Ribosome-binding factor A helps the small subunit of the bacterial ribosome mature. The target here comes from Aquificota, and the sequence may cover only one domain of the protein.

Target: MKGGHRIERLQELFKEEISRMLVEGRIKDPGVGFVTITKVEVTRDLSFATVYFSVMGSEEEKEETLHALERAAGYIQGQMGRSIRVRKIPRLRFKVDKNLEHSLRIGELLQKIREKK

Starting design, a 70-residue minibinder: MSEREEVAELVEEMKRARERIRRDESRSREERVRKLAALYALLLAFQEELARNGSADLERYRRRLREVLQ

The two are predicted to dock like this:
Amino acid sequence: MKGGHRIERLQELFKEEISRMLVEGRIKDPGVGFVTITKVEVTRDLSFATVYFSVMGSEEEKEETLHALERAAGYIQGQMGRSIRVRKIPRLRFKVDKNLEHSLRIGELLQKIREKK
Amino acid sequence: MSEREEVAELVEEMKRARERIRRDESRSREERVRKLAALYALLLAFQEELARNGSADLERYRRRLREVLQ
């Protein structure tokens, strides 16, 4: 069906556009560090988009980036509306991509076990 | 050096590269944006490989980083 296909494409378009804004330096908040957008999930009614991001760094860097993206959420939403034709531009919510973070922590634990020998 | 330490060091190298590109007044804004796009694409590919495989070919990414900076 066209709707399911459309949602997946829209998620990809949102991810690409937000990533482009970051590369081009269009999000001026100094708290936005060296961040990548890993995934965008959009509700079926287009009310919300959850934007997952990764900062490979300290917890302080992750928190600072989260707050900066949240401060910029309205600006980012507005820019998406200029670039992407949809019925409704979703409200943005930002979350750290915990799946990548979990994998790295497992590697750290395995390294500690190997060093114990 | 552990694999996690090598991953962290490569990420720090990419952060330094980002700042170097942003500050390089010898290049036009268009050139700086093209290099930044290449750098962000490289970081994303690196993160995706780590997520998929639990590891990455660090030498390949170091080589590609050097190419971005040229």
């Amino acid at each position: 069906m066209k709707g399911g296909h459309r949602i997946e494409r829209l998620q990809e378009l949102f991810k690409e556009e937000i990533s482009r804004m970051l590369v081009e330096g269009r999000i001026k908040d100094p708290g936005v560090g060296f961040v990548t957008i890993t995934k965008v999930e959009v509700t079926r009614d287009l009310s919300f988009a959850t934007v997952y991001f990764s900062v490979m760094g300290s917890e302080e860097e992750k928190e600072e980036t989260l707050h900066a993206l949240e401060r910029a959420a309205g600006y980012i939403q507005g820019q998406m509306g200029r670039s992407i034709r949809v019925r409704k531009i979703p409200r943005l919510r930002f979350k750290v991509d915990k799946n990548l973070e979990h994998s790295l922590r497992i590697g750290e634990l395995l390294q500690k076990i190997r060093e114990k020998k | 050096m552990s694999e996690r330490e090598e991953v962290a060091e490569l990420v720090e190298e990419m952060k330094r590269a980002r700042e170097r590109i942003r500050r390089d007044e010898s290049r036009s804004r268009e050139e700086r944006v093209r290099k930044l796009a290449a750098l962000y694409a490289l970081l994303l590919a690196f993160q995706e490989e780590l997520a998929r495989n639990g590891s990455a070919d660090l030498e390949r990414y170091r080589r590609r980083l050097r190419e971005v900076l040229q």

The binder's first two helices lie against a site that includes target loop residues F34, M56 and L100, strand residues T36 and S54, and helix residues V23 and E61. Nothing here was tested in a laboratory: all structures and effects on binding are computed. Each mutant is made from, and compared with, the best design so far, called the template.

## Mutant 1

Q: Binder Q47, in helix 2, hydrogen-bonds to target T36 and S54 and rests against M56 and L100. What does Q47L do?

A: It is predicted to weaken binding. Leucine still touches M56 and L100, but it cannot hydrogen-bond to the two hydroxyls, which probably explains the loss. Binder L44 also loses contact with target T36.

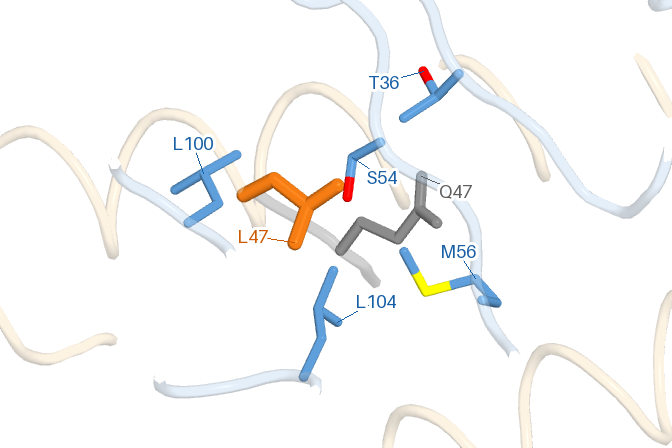
Q47L near target T36, S54, M56 and L100, with the old side chain gray, the new one orange and target residues blue. These views use one predicted model apiece and draw its polar contacts as dashes; the text goes by what most predictions agree on, which may be fewer bonds.

## Mutant 2

Q: Binder R4, in helix 1, has no steady partner on the target. What happens in R4E/Q47L, which also replaces the glutamine bonded to target T36 and S54?

A: Predicted affinity is lower. E4 grazes target L109, while L47 keeps only M56. The missing hydrogen bonds are again the likely cause.

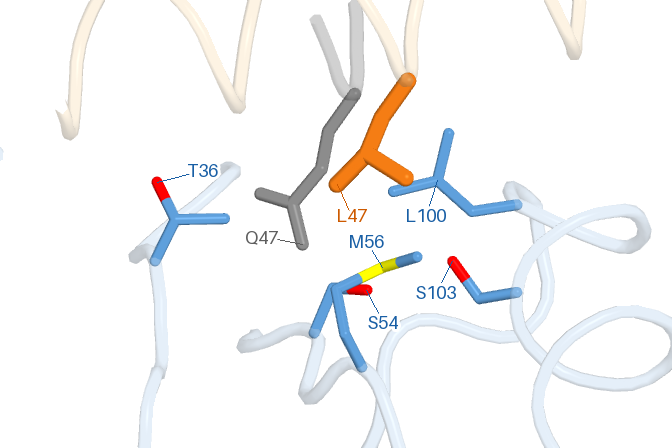
Q47L beside target T36, S54, M56 and L100.

## Mutant 3

Q: Binder R18 in helix 1 and L39 in helix 2 both lie against target F34. How does R18S/L39F fare?

A: The predicted loss is large, and the binder can no longer be placed with confidence. Shrinking one neighbor of F34 and enlarging another may spoil the fit around its ring, but the two effects cannot be separated.

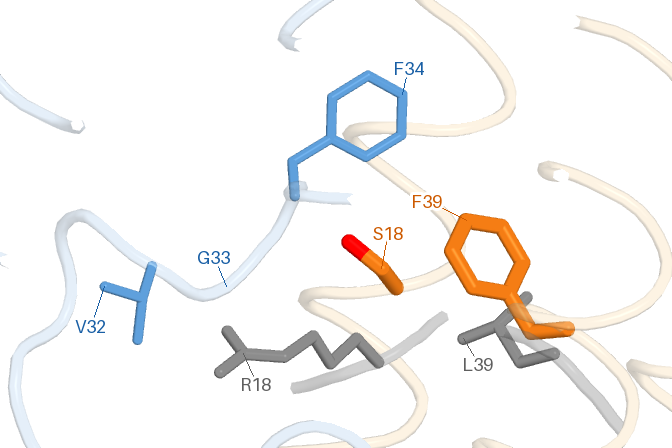
R18S/L39F with target V32, G33 and F34.

## Mutant 4

Q: Binder K15, in helix 1, touches target F34 and forms a salt bridge with E61. L50, in helix 2, brushes target M56. What follows from K15L/L50E?

A: The pair is computed to be strongly unfavorable, and the binding geometry becomes uncertain. Leucine cannot form the salt bridge, and glutamate may put a charge near nonpolar M56. Either or both could be responsible.

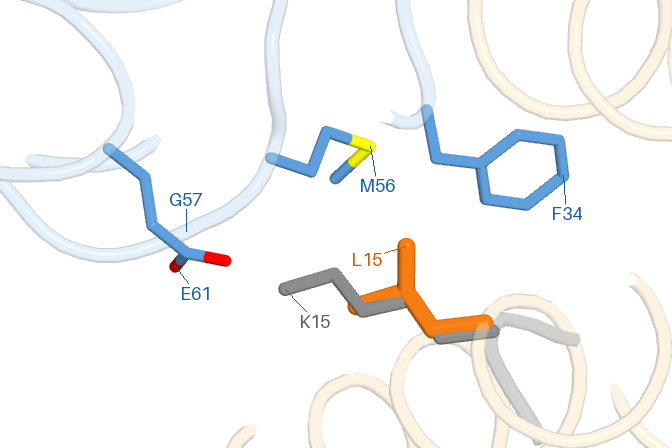
K15L, laid onto the earlier design's pose, with target F34, M56 and E61.

## Mutant 5

Q: Binder A51, in helix 2, only just reaches target L100. What is the effect of A51P?

A: The result is a predicted loss. P51 has no steady target contact, and binder L44 leaves target T36. Proline lacks a backbone NH and may distort this part of the helix.

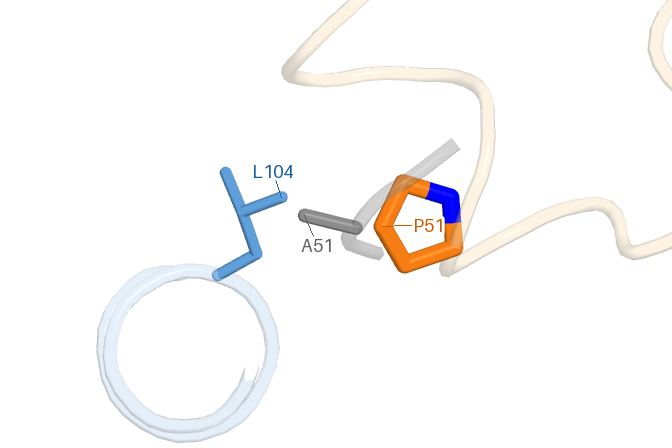
A51P near target L104, with the old binder laid onto the new pose.

## Mutant 6

Q: How does Q47V compare with the glutamine that bonds to target T36 and S54 and touches M56 and L100?

A: Valine is computed to be unfavorable. Like leucine, it keeps the nonpolar contacts and forfeits the hydrogen bonds, suggesting that the amide is what matters.

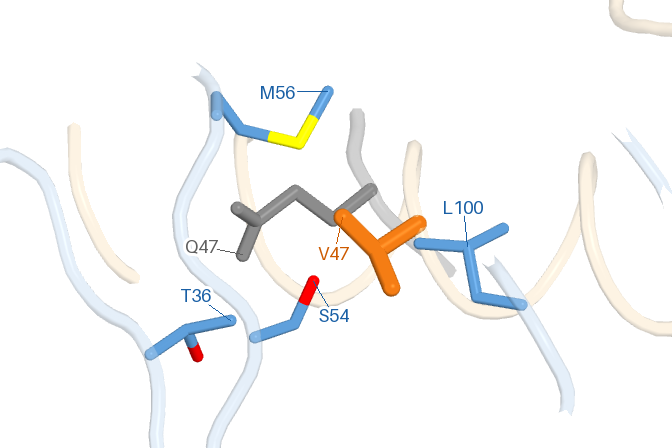
Q47V among target T36, S54, M56 and L100.

## Mutant 7

Q: Binder V11, in helix 1, sits against target M56. What does V11R do?

A: Predicted affinity is about the same, and the template stays. R11 still touches M56, but the binder shifts. Its E3 meets target Q111 and its R18 bonds to the G33 backbone, while its M14, L44 and Q47 lose contact with F34, T36 and M56, respectively. These changes may cancel.

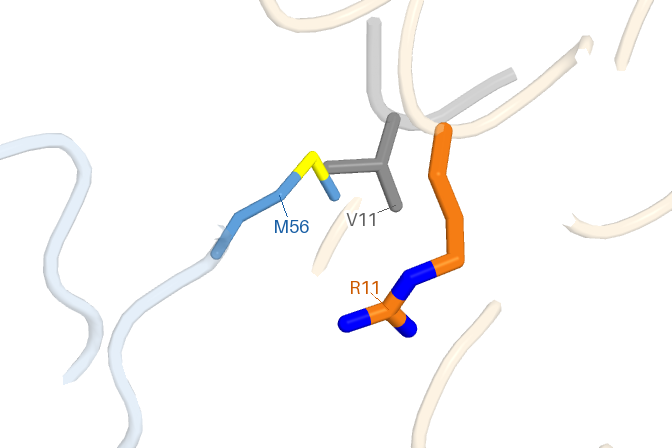
V11R next to target M56.

## Mutant 8

Q: Binder A37, in helix 2, grazes target V23. Does A37K change anything?

A: The mutation is computed to be neutral and is not kept. Lysine lies more fully against V23, while binder L44 loses target T36. Since that contact also disappears in neutral mutants, it probably does not explain the earlier losses by itself.

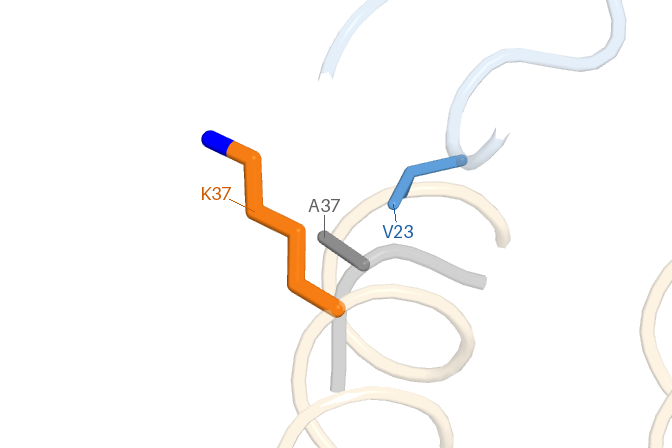
A37K next to target V23.

## Mutant 9

Q: Binder E19, in helix 1, has no steady target contact, whereas Q47 bonds to target T36 and S54. What about E19R/Q47L?

A: This combination is predicted to weaken binding. R19 finds no partner either, and L47 touches M56 and L100 without hydrogen bonds, much as it did alone.

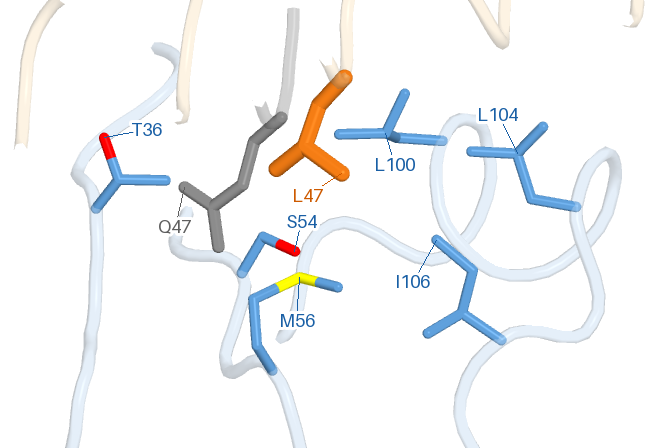
Q47L with target T36, S54, M56 and L100.

## Mutant 10

Q: Binder R4 makes no lasting contact with the target. What does R4E do by itself?

A: It brings a predicted gain and becomes the template. E4 only brushes target L109, but binder A8 now settles against that leucine. Reversing the charge may ease the approach to a target helix that carries R105. Any such benefit was apparently outweighed by Q47L in mutant 2.

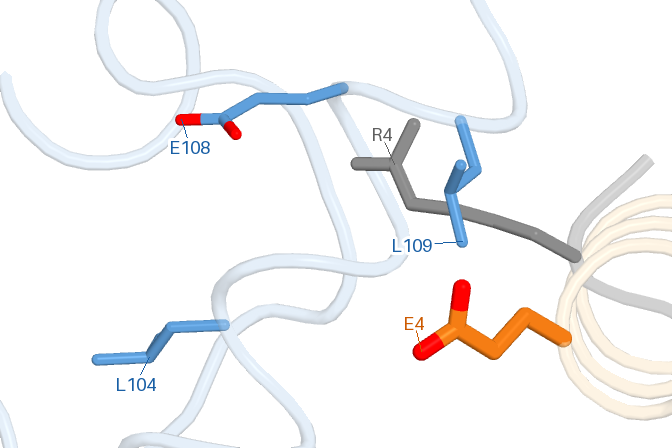
R4E near target L104, E108 and L109.

## Mutant 11

Q: In the R4E template, binder L50 lightly touches target M56 and H102. How does L50Q fare?

A: Predicted affinity falls. Q50 retains only the light touch on H102, and binder K15 loses a hydrogen bond to the target M56 backbone. A nonpolar side chain here may help seat the M56 loop.

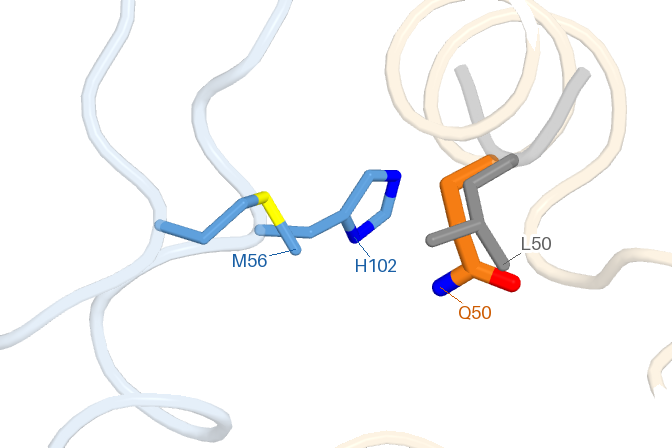
L50Q with target M56 and H102.

## Mutant 12

Q: Binder V33, in helix 2, just reaches target V23 and E24. What comes of V33I?

A: The mutation is predicted to strengthen binding and joins R4E in the template. I33 rests against E24, its extra carbon plausibly closing a small gap, although binder V7 loses a contact with target I106.

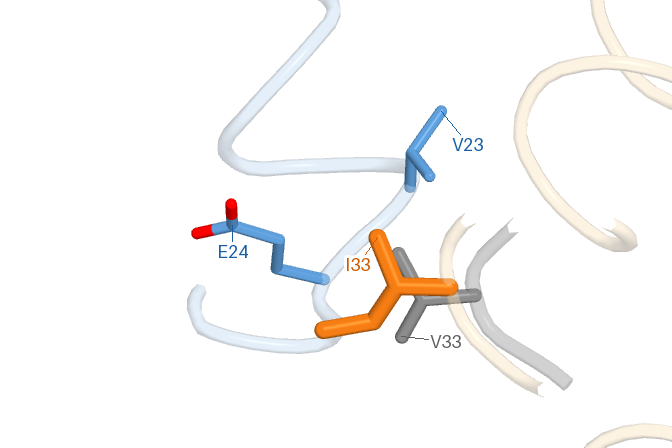
V33I beside target V23 and E24.

## Mutant 13

Q: In the R4E/V33I template, binder Q47 bonds to target T36 and S54 and touches M56. What does Q47L do here?

A: Predicted affinity is far lower. L47 keeps M56 but loses both hydrogen bonds, and binder L43 and A51 leave target T36 and L100. Binder E4 gains contact with target L109, evidently too little to compensate. The glutamine seems to hold helix 2 in position.

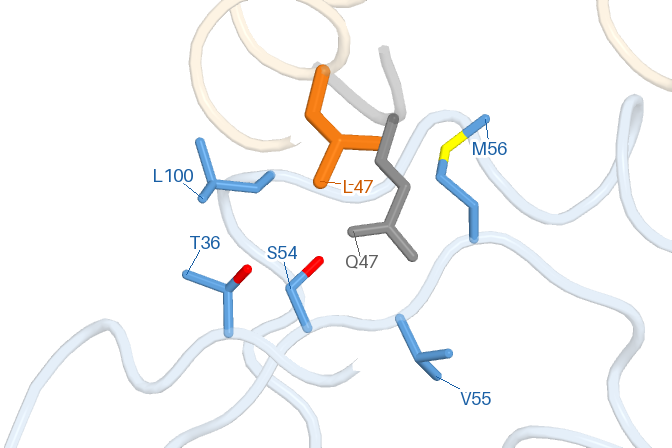
Q47L with target T36, S54, V55, M56 and L100.

## Mutant 14

Q: Binder V7, in helix 1, grazes target M56, and V68, in helix 3, has no steady target contact. What is the effect of V7I/V68I?

A: The pair is computed to be favorable, and both mutations enter the template. I7 packs against target I106, while I68 stays off the interface. The new nonpolar contact is a plausible cause, but neither mutation was tried alone, and I68 could act through the binder's own fold.

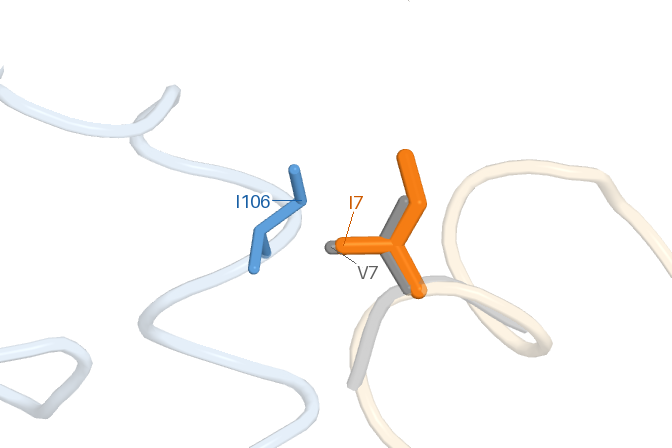
V7I near target I106, with the old binder laid onto the new pose.

## Mutant 15

Q: Binder L39 lies against target F34. What does L39P do?

A: It is predicted to weaken binding greatly. P39 hardly reaches F34, and binder M14 loses the ring too, though K15 gains contact with it. Proline probably both removes leucine's nonpolar cover and disrupts helix 2.

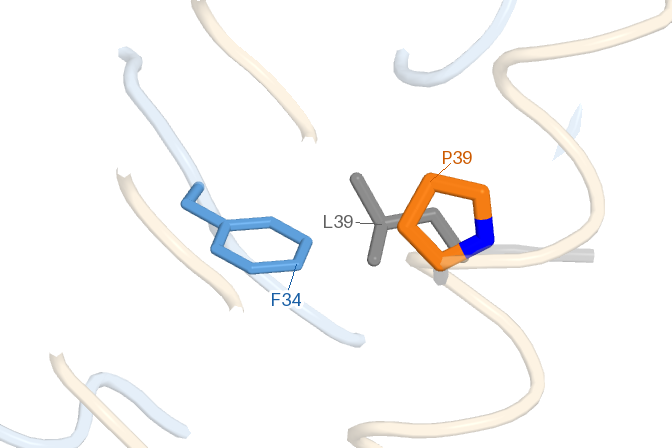
L39P next to target F34.

## Mutant 16

Q: Binder E9, in helix 1, brushes target I113. How does E9H fare?

A: Predicted affinity is essentially unchanged, so E9 stays. H9 rests on I113 and binder E5 forms a salt bridge with target R105. The contacts do not explain why no gain follows.

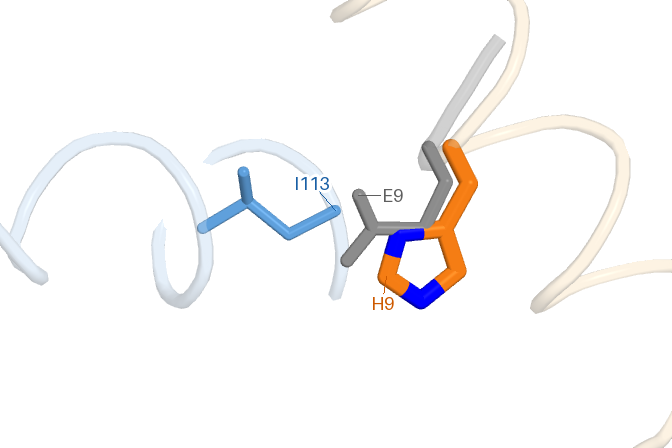
E9H next to target I113.

## The final design

The best design carries R4E/V7I/V33I/V68I. Its predicted binding is far stronger than that of the starting design, and its interface is modelled with confidence.

Final sequence: MSEEEEIAELVEEMKRARERIRRDESRSREERIRKLAALYALLLAFQEELARNGSADLERYRRRLREILQ

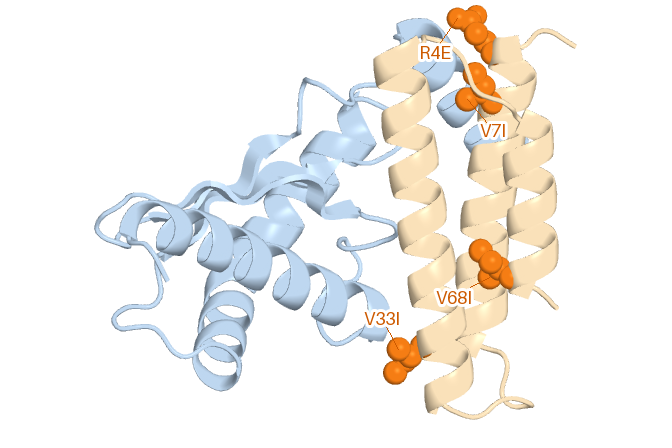
The final complex, with the target pale blue, the binder pale orange and side chains that differ from the start as orange spheres.

## What this target wants

The predictions favor glutamine at binder position 47, hydrogen-bonded to target T36 and S54. They also favor keeping the cover around target F34, supplied by binder M14, L39, Y40, L43 and the long side chain of R18. In the final model, binder R18 and Y40 bond to the target G33 backbone, and binder K15 pairs with target E61 and bonds to the M56 backbone.

Along the target's last helix, the predictions favor glutamate at binder position 4, which ends up in a salt bridge with target R105. Nonpolar binder I7, A8 and V11 meet target I106, L109 and L110. Elsewhere, isoleucine is preferred to valine at binder position 33, against target E24, and leucine to glutamine at 50.

The models argue against leucine or valine at 47, proline at 39 or 51, and the pairs R18S/L39F and K15L/L50E. Extra contact alone, as in A37K and E9H, does not ensure a predicted gain.